# Mutating a minibinder against hemerythrin

The target is hemerythrin from Luteibacter.

Target sequence: MSETIFEALRESHAIQRSLMRKLMRSDPGEHRVELFTALRIELAAHEAAEERFLYVPMLMDDRGLHPSRDALADHHKMDDLVEELQTVNHAGRKWTANLSKLSEELHEHLREEERSFFQLGGKILTDRQKTGLAKKYRKEYIAMHKKLASE

Starting binder sequence: DEYERALRRLERSDPEDDILLALGAFEQAFESKDIDFALAVADIVIDRYTREDLRAARRRNEPKLSDRQKLLLEFIVRYMR

The predicted pose of the binder on its target:
Amino acid sequence: MSETIFEALRESHAIQRSLMRKLMRSDPGEHRVELFTALRIELAAHEAAEERFLYVPMLMDDRGLHPSRDALADHHKMDDLVEELQTVNHAGRKWTANLSKLSEELHEHLREEERSFFQLGGKILTDRQKTGLAKKYRKEYIAMHKKLASE
Amino acid sequence: DEYERALRRLERSDPEDDILLALGAFEQAFESKDIDFALAVADIVIDRYTREDLRAARRRNEPKLSDRQKLLLEFIVRYMR
Repeated sequence: MSETIFEALRESHAIQRSLMRKLMRSDPGEHRVELFTALRIELAAHEAAEERFLYVPMLMDDRGLHPSRDALADHHKMDDLVEELQTVNHAGRKWTANLSKLSEELHEHLREEERSFFQLGGKILTDRQKTGLAKKYRKEYIAMHKKLASE
Repeated sequence: DEYERALRRLERSDPEDDILLALGAFEQAFESKDIDFALAVADIVIDRYTREDLRAARRRNEPKLSDRQKLLLEFIVRYMR
């Protein structure tokens, strides 16, 4: 079977975990700014494509309603934290505290998706849908990455 | 067929009325479990509406919207940010 939407999403999850780990270890300076920018773009591109090509499909089934609500709420929390990090000096303690909070929210969100939401999606979606949605997700993810990188 | 007519109606409708038609089309997609139709409806809404139009429509209609309808509008507003 061709790549599923869950395999495509897990690839982005691995990138997010790697960027967050490097960012948490970073010192103030240009490299920290580069890492934060990369994480911000990855999260935004991932969320846009995931919401469109996984969450909307999941909302077409009653079993998907509550999990999708919870997942969208997590995306809102992470977005708010990213926005706060953009307005605070990355060399300060406030920034570091907010980054730690974002790290906690991100890791919990990814873990819950991989352990619960994706398993439910595997029961709801057909094999044809899983592979078709993967292609749509990747196309959108790539387009969104390019758009955000060109800002 | 019935879904194609719904899509054409949505594409031709007055923007002021489009949000209620879109929500109805999403409900049809839910009732038939037609994910492709749901995605096509989302595409049209994203292409035709501004973010502020959707926020206003949500505020105007929120007491009458189902939980699913609220989440679908929330997704589209988030997508257009």

All structures and effects here are computed predictions, not measurements, and real binding may differ.

## 1. L20A

L20A, in binder helix 2, is predicted to destabilize the complex relative to the starting design, which remains the baseline. Neither leucine nor alanine keeps in contact with the target, yet binder Asp67 loses its salt bridge to target Arg69. The leucine may support the binder's own fold.

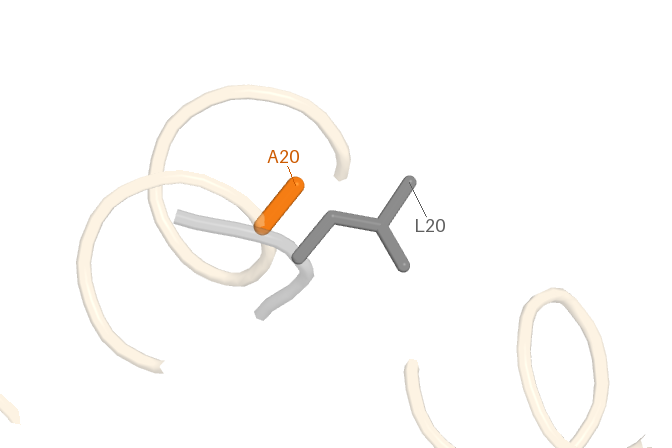
L20A, with the old side chain gray and the new one orange; target residues, blue in other close-ups, are too distant to appear. Throughout, dashed lines are the polar contacts of just the one model drawn; the discussion ignores those that don't recur across predictions.

## 2. Y79W

The calculation disfavors Y79W, in helix 5. Binder Tyr79 lies against target Ala48, Arg52, Glu140 and Met144, and hydrogen-bonds to Arg52 and Glu140. Tryptophan rests on target Glu51, Arg52 and Val56 and makes neither bond. Contacts also change elsewhere, but the missing tyrosine hydroxyl is a likely cost among these charged residues.

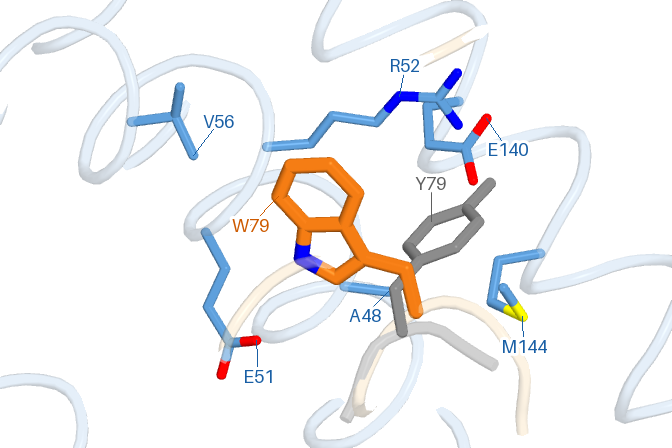
Y79W with target Ala48, Glu51, Arg52, Val56, Glu140 and Met144.

## 3. A38Y

A38Y, in helix 3, gives a predicted loss. The alanine sits against target Met60, whereas tyrosine reaches target Val56 instead. The neighboring binder Leu39 loses target Pro57, and the salt bridge from binder Asp67 disappears. The ring probably needs more room than this site offers.

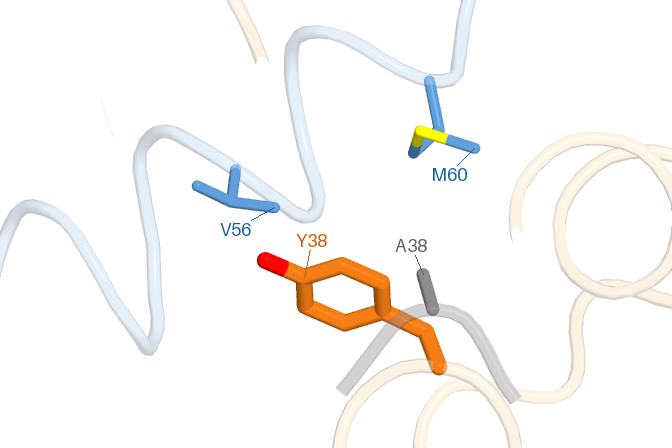
A38Y beside target Val56 and Met60.

## 4. I35N

With I35N, in helix 3, the modelled interaction gets much weaker. Isoleucine covers target Pro57 and Met60, while asparagine only grazes target Gln129. Binder Ala38 and Leu39 also lose their contacts with Met60 and Pro57, respectively. A polar amide seems poorly suited to this hydrophobic patch, and a new salt bridge from binder Asp36 to target Lys136 does not compensate.

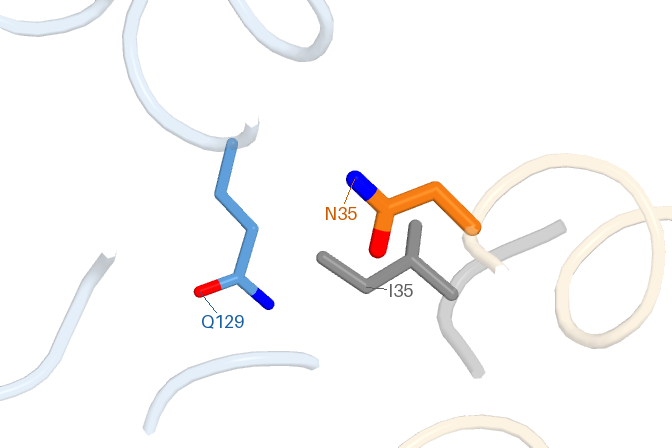
I35N near target Gln129, with the old binder superimposed on the new pose.

## 5. R68Y

R68Y, in helix 5, is predicted to destabilize the complex severely. Arginine leans on target Leu59, hydrogen-bonds to its backbone and forms a salt bridge with target Asp62. The mutant cannot be placed reliably on the target, so its contacts are unknown. A rigid, neutral ring presumably cannot replace arginine's combination of reach, charge and hydrogen-bond donors.

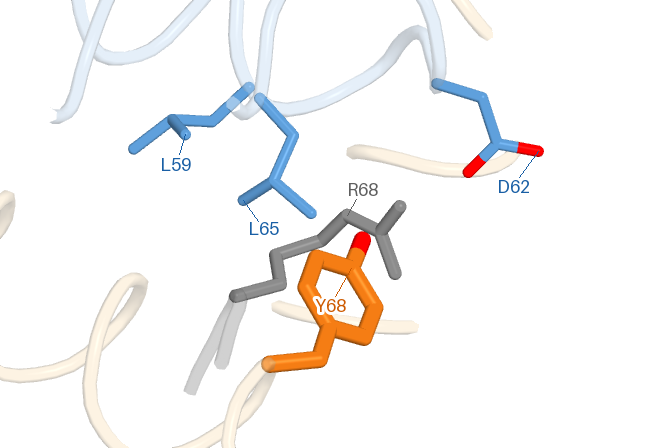
R68Y overlaid on the earlier design's pose, with target Leu59, Asp62 and Leu65.

## 6. E74N

A predicted loss follows E74N, in helix 5. Glutamate contacts target His76 and hydrogen-bonds to it; asparagine merely brushes target Leu72. With other contacts unchanged, the simplest inference is that the shorter, uncharged side chain cannot engage the histidine.

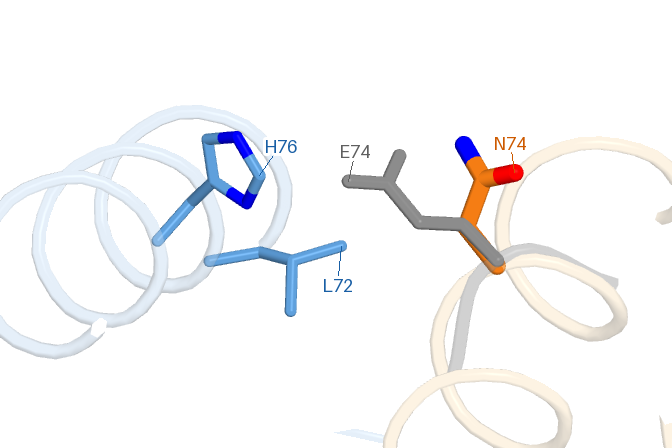
E74N with target Leu72 and His76.

## 7. A29I

The helix 2 mutation A29I is disfavored by the calculation. Isoleucine turns a marginal touch on target Met60 into full packing, and other contacts appear, including a hydrogen bond from binder Lys33 to the Met60 backbone. These added contacts do not explain the loss.

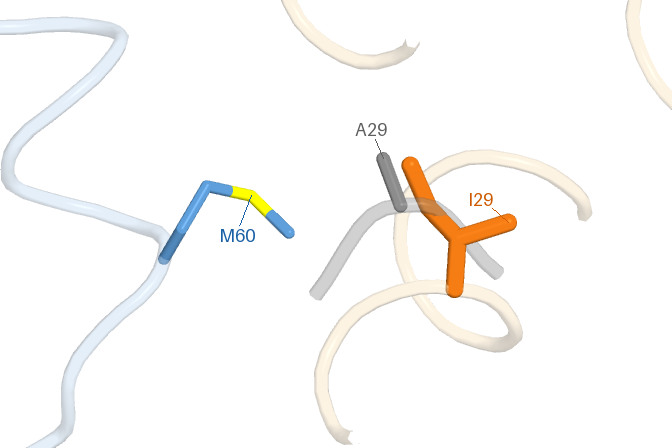
A29I next to target Met60.

## 8. F26Y

F26Y, in helix 2, brings a large predicted loss. Phenylalanine only skims target Met60, while tyrosine settles against it. Binder Lys33 and Leu71 gain contacts, and binder Phe30 loses target Asp62. The added hydroxyl may be costly to bury in nonpolar surroundings, though the contacts alone do not account for so large an effect.

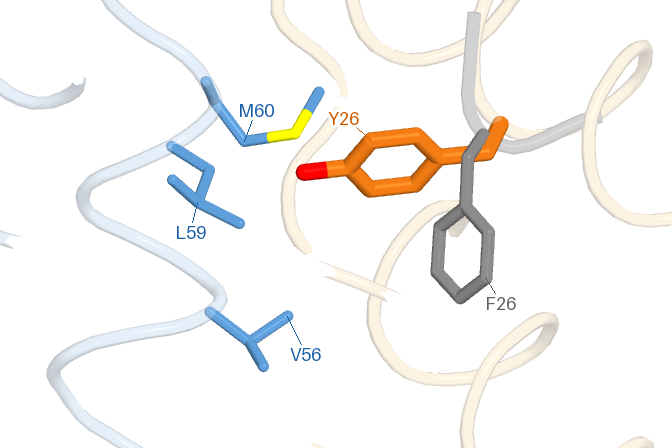
F26Y with target Val56, Leu59 and Met60.

## 9. A29L

The modelled interaction gets weaker with A29L, in helix 2. Alanine's faint contact with target Met60 goes, and leucine finds no lasting partner. Binder Lys33 gains a salt bridge to target Asp62, while binder Phe30 and Leu39 lose contacts. Since isoleucine is also disfavored, position 29 seems to suit a small residue, whether or not a larger one reaches the target.

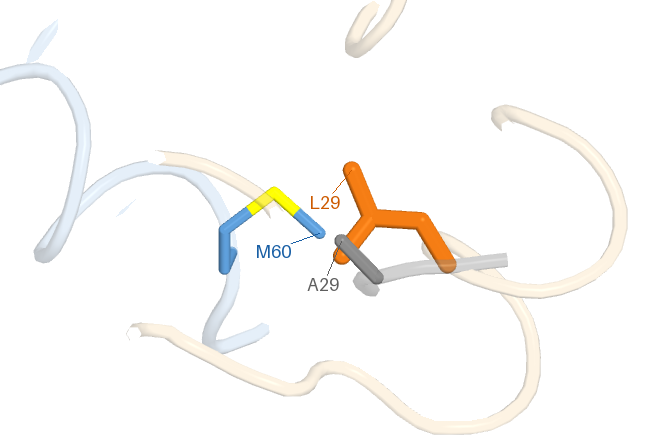
A29L near target Met60.

## 10. R78N

R78N, in helix 5, is predicted to destabilize the complex. Arginine forms salt bridges with target Glu47, Glu51 and Asp79, and lies along target Leu72, His75 and His76. Asparagine still meets Leu72 and His76, hydrogen-bonding to the latter through its own backbone, but the salt bridges vanish and the binder shifts position. This acidic cluster appears to call for a long, positive side chain.

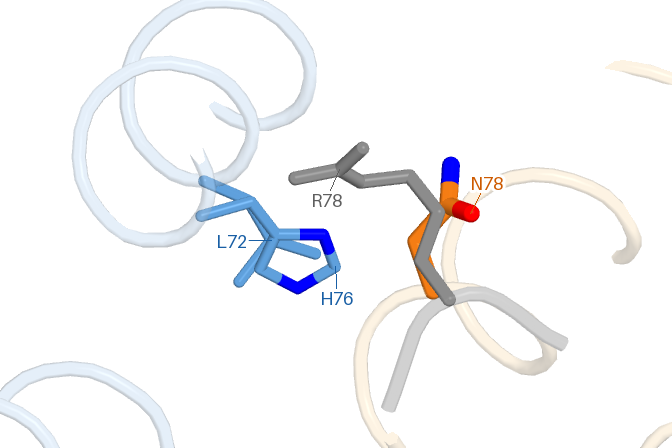
R78N with target Leu72 and His76, the old binder superimposed on the new pose.

## 11. L71I

For L71I, in helix 5, the result is a predicted loss. Isoleucine keeps leucine's contacts with target Leu59 and Arg69 and adds target Leu65, so the contacts offer no explanation. The lower helix propensity of a beta-branched residue could contribute. The baseline is still the starting design.

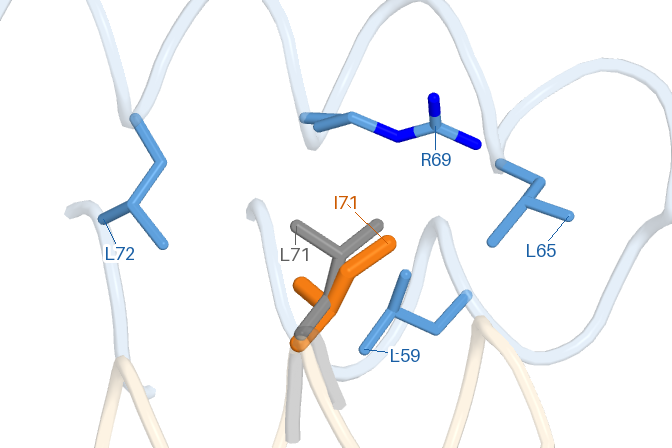
L71I among target Leu59, Leu65, Arg69 and Leu72.

## 12. F30A

F30A, in helix 2, is predicted to stabilize the complex. Phenylalanine lies against target Met60, Asp61 and Asp62; alanine keeps only Met60, and binder Leu71 picks up target Leu65. Removing a bulky hydrophobic ring may leave the aspartates better hydrated while preserving the nonpolar contact. This mutant becomes the baseline.

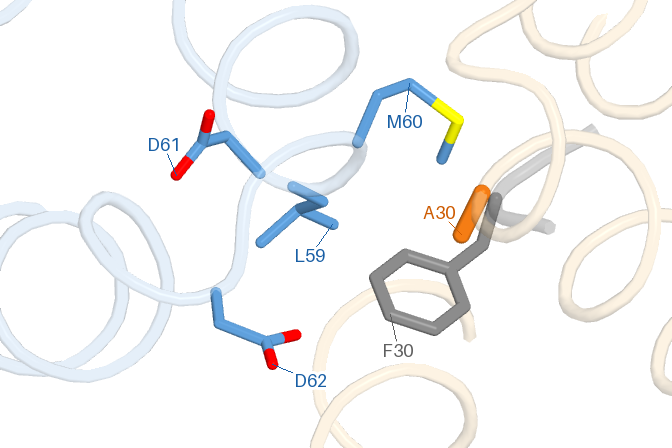
F30A with target Leu59, Met60, Asp61 and Asp62.

## 13. L72I

Adding L72I, in binder helix 5, makes the modelled interaction stronger. In the F30A baseline, this leucine only grazes target Val56 and Leu59, whereas isoleucine sits against both. Binder Leu71 gains target Ser68, although binder Phe26 loses Val56 and Leu59, and binder Ile35 loses target Met60. Branching nearer the backbone apparently fits this hydrophobic surface better. The baseline now carries F30A and L72I.

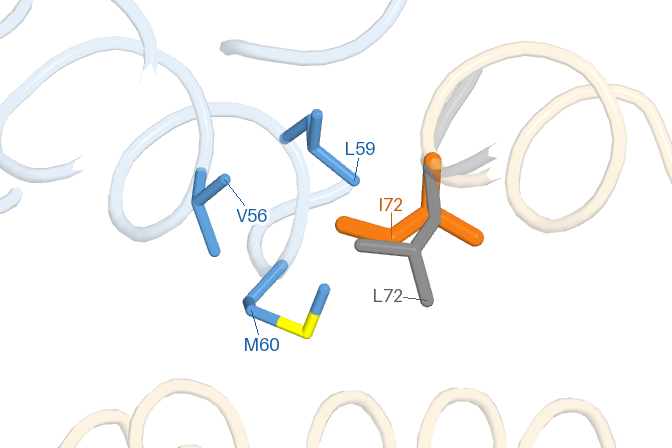
L72I with target Val56, Leu59 and Met60.

## 14. D67G

D67G, in helix 5, leaves the modelled interaction essentially unchanged. In this baseline the aspartate makes only glancing contact with target Leu65 and Arg69, and glycine has no stable partner. Binder Leu39 gains target Lys136 as binder Phe26 loses target Met60. The aspartate seems to contribute little by this stage, and the mutation is not carried forward.

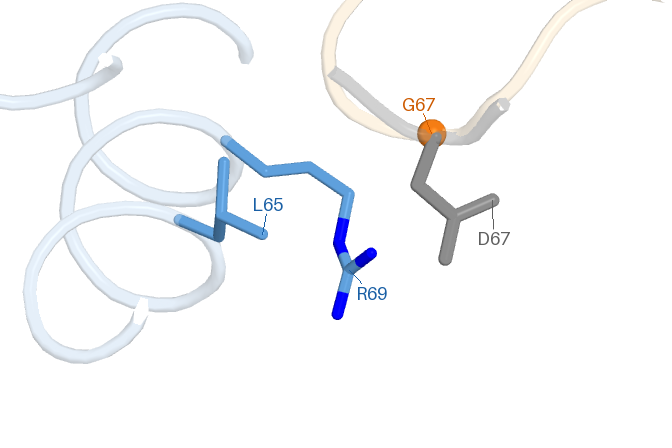
D67G near target Leu65 and Arg69.

## 15. F75M

The calculation disfavors F75M, in helix 5. Phenylalanine spans target Glu51, Arg52 and Val56, while methionine turns toward target Tyr55, Leu59 and Leu72. Among other rearrangements, binder Leu39 also loses Val56. A flat ring probably covers the valine and the aliphatic stems of the charged residues better than a flexible chain does.

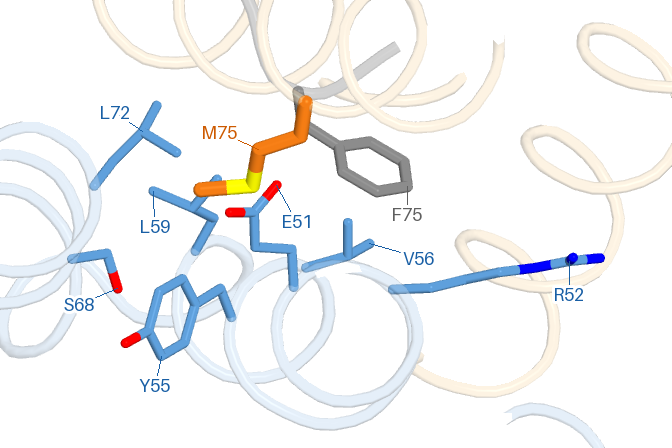
F75M with target Glu51, Arg52, Tyr55, Val56, Leu59, Ser68 and Leu72.

## 16. L23I

L23I, in helix 2, produces a predicted loss. Neither side chain has a persistent target contact, and the interface contacts give no reason for the result. Altered packing or helix stability within the binder is one possibility.

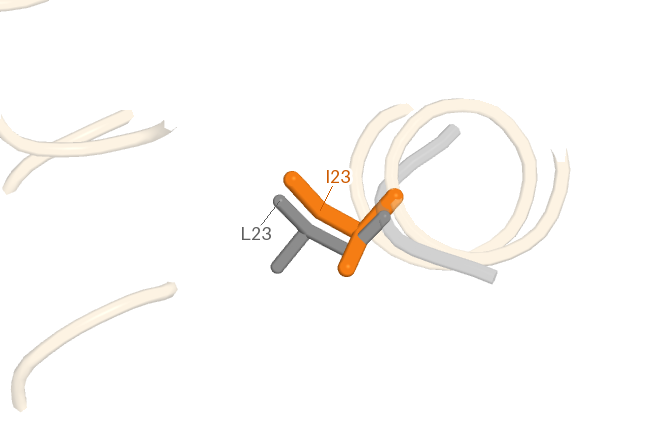
L23I, with no target residue near enough to be shown.

## 17. Y79W

On the baseline carrying F30A and L72I, the helix 5 mutation Y79W is predicted to destabilize the complex. Tryptophan again meets target Glu51, Arg52 and Val56, and now hydrogen-bonds to Glu51. However, tyrosine's bonds to target Arg52 and Glu140 are gone, as is the bond from binder Glu74 to target His76. A loss in both backgrounds supports a specific role for the hydroxyl.

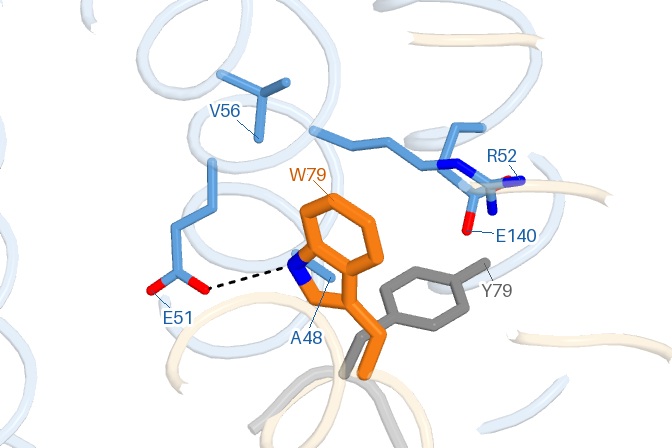
Y79W with target Ala48, Glu51, Arg52, Val56 and Glu140.

## 18. K33L

With K33L, in the loop between helices 2 and 3, the modelled interaction gets weaker. Lysine scarcely reaches target Asp61, while leucine rests on target Pro57 and Gln129. Despite further new contacts, binder Ala38 loses target Met60, Leu39 loses target Val56, and Asp43 loses its salt bridge to target Arg52. The new loop contact may come at the expense of seating helix 3.

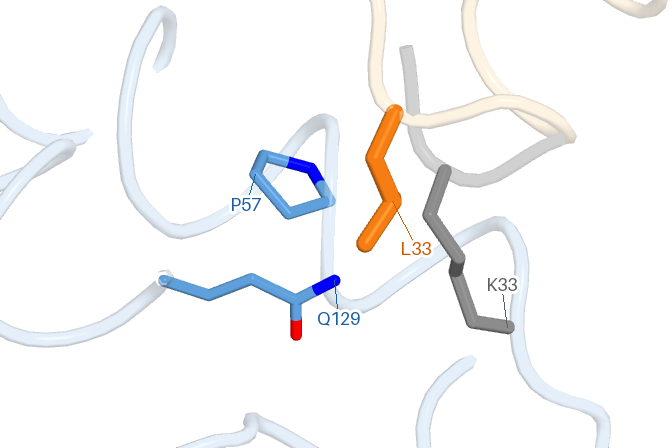
K33L with target Pro57 and Gln129, the old binder superimposed on the new pose.

## The resulting design

The best design overall carries F30A and L72I. The calculation favors it over the start, and its interface is predicted with confidence.

Final binder sequence: DEYERALRRLERSDPEDDILLALGAFEQAAESKDIDFALAVADIVIDRYTREDLRAARRRNEPKLSDRQKLILEFIVRYMR

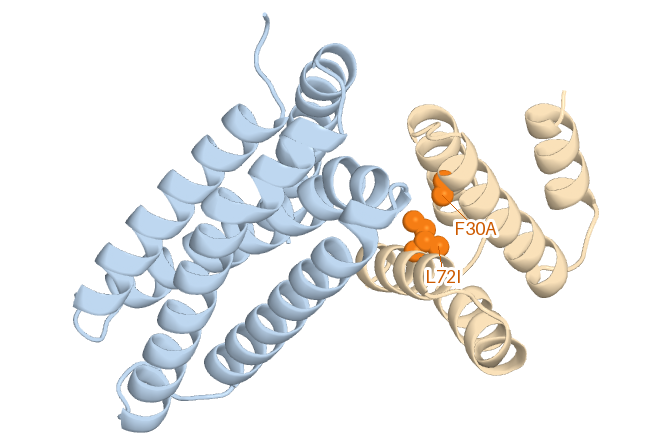
The whole final complex, with the target pale blue, the binder pale orange and the F30A and L72I side chains as orange spheres.

## What this target wants from a binder

The predictions favor closely fitted nonpolar side chains over target Val56, Pro57, Leu59 and Met60. Binder Phe26, Ile35, Leu39, Leu71, Ile72 and Phe75 supply that surface, with alanine preferred to the larger residues tried at 29, 30 and 38. Shape matters position by position: isoleucine is favored over leucine at 72, but the reverse holds at 71.

Around this patch, the predictions favor long side chains with matched charges and hydrogen bonds. Binder Arg68 engages target Asp62 and the Leu59 backbone, and binder Arg78 meets target Glu47, Glu51 and Asp79. Binder Glu74 bonds to target His76, and binder Tyr79 links target Arg52 and Glu140. Binder Asp43 and Arg81 add salt bridges, though no mutant tests them directly.

The changes most worth avoiding are those with the largest predicted losses: added polarity at binder positions 26 and 35, and an aromatic ring in place of Arg68. The calculation also favors keeping binder Leu20 and Leu23, although neither holds a target contact. Extra contacts alone are a poor guide, since a bulkier residue at 29 or 33 can touch more of the target and still give a predicted loss.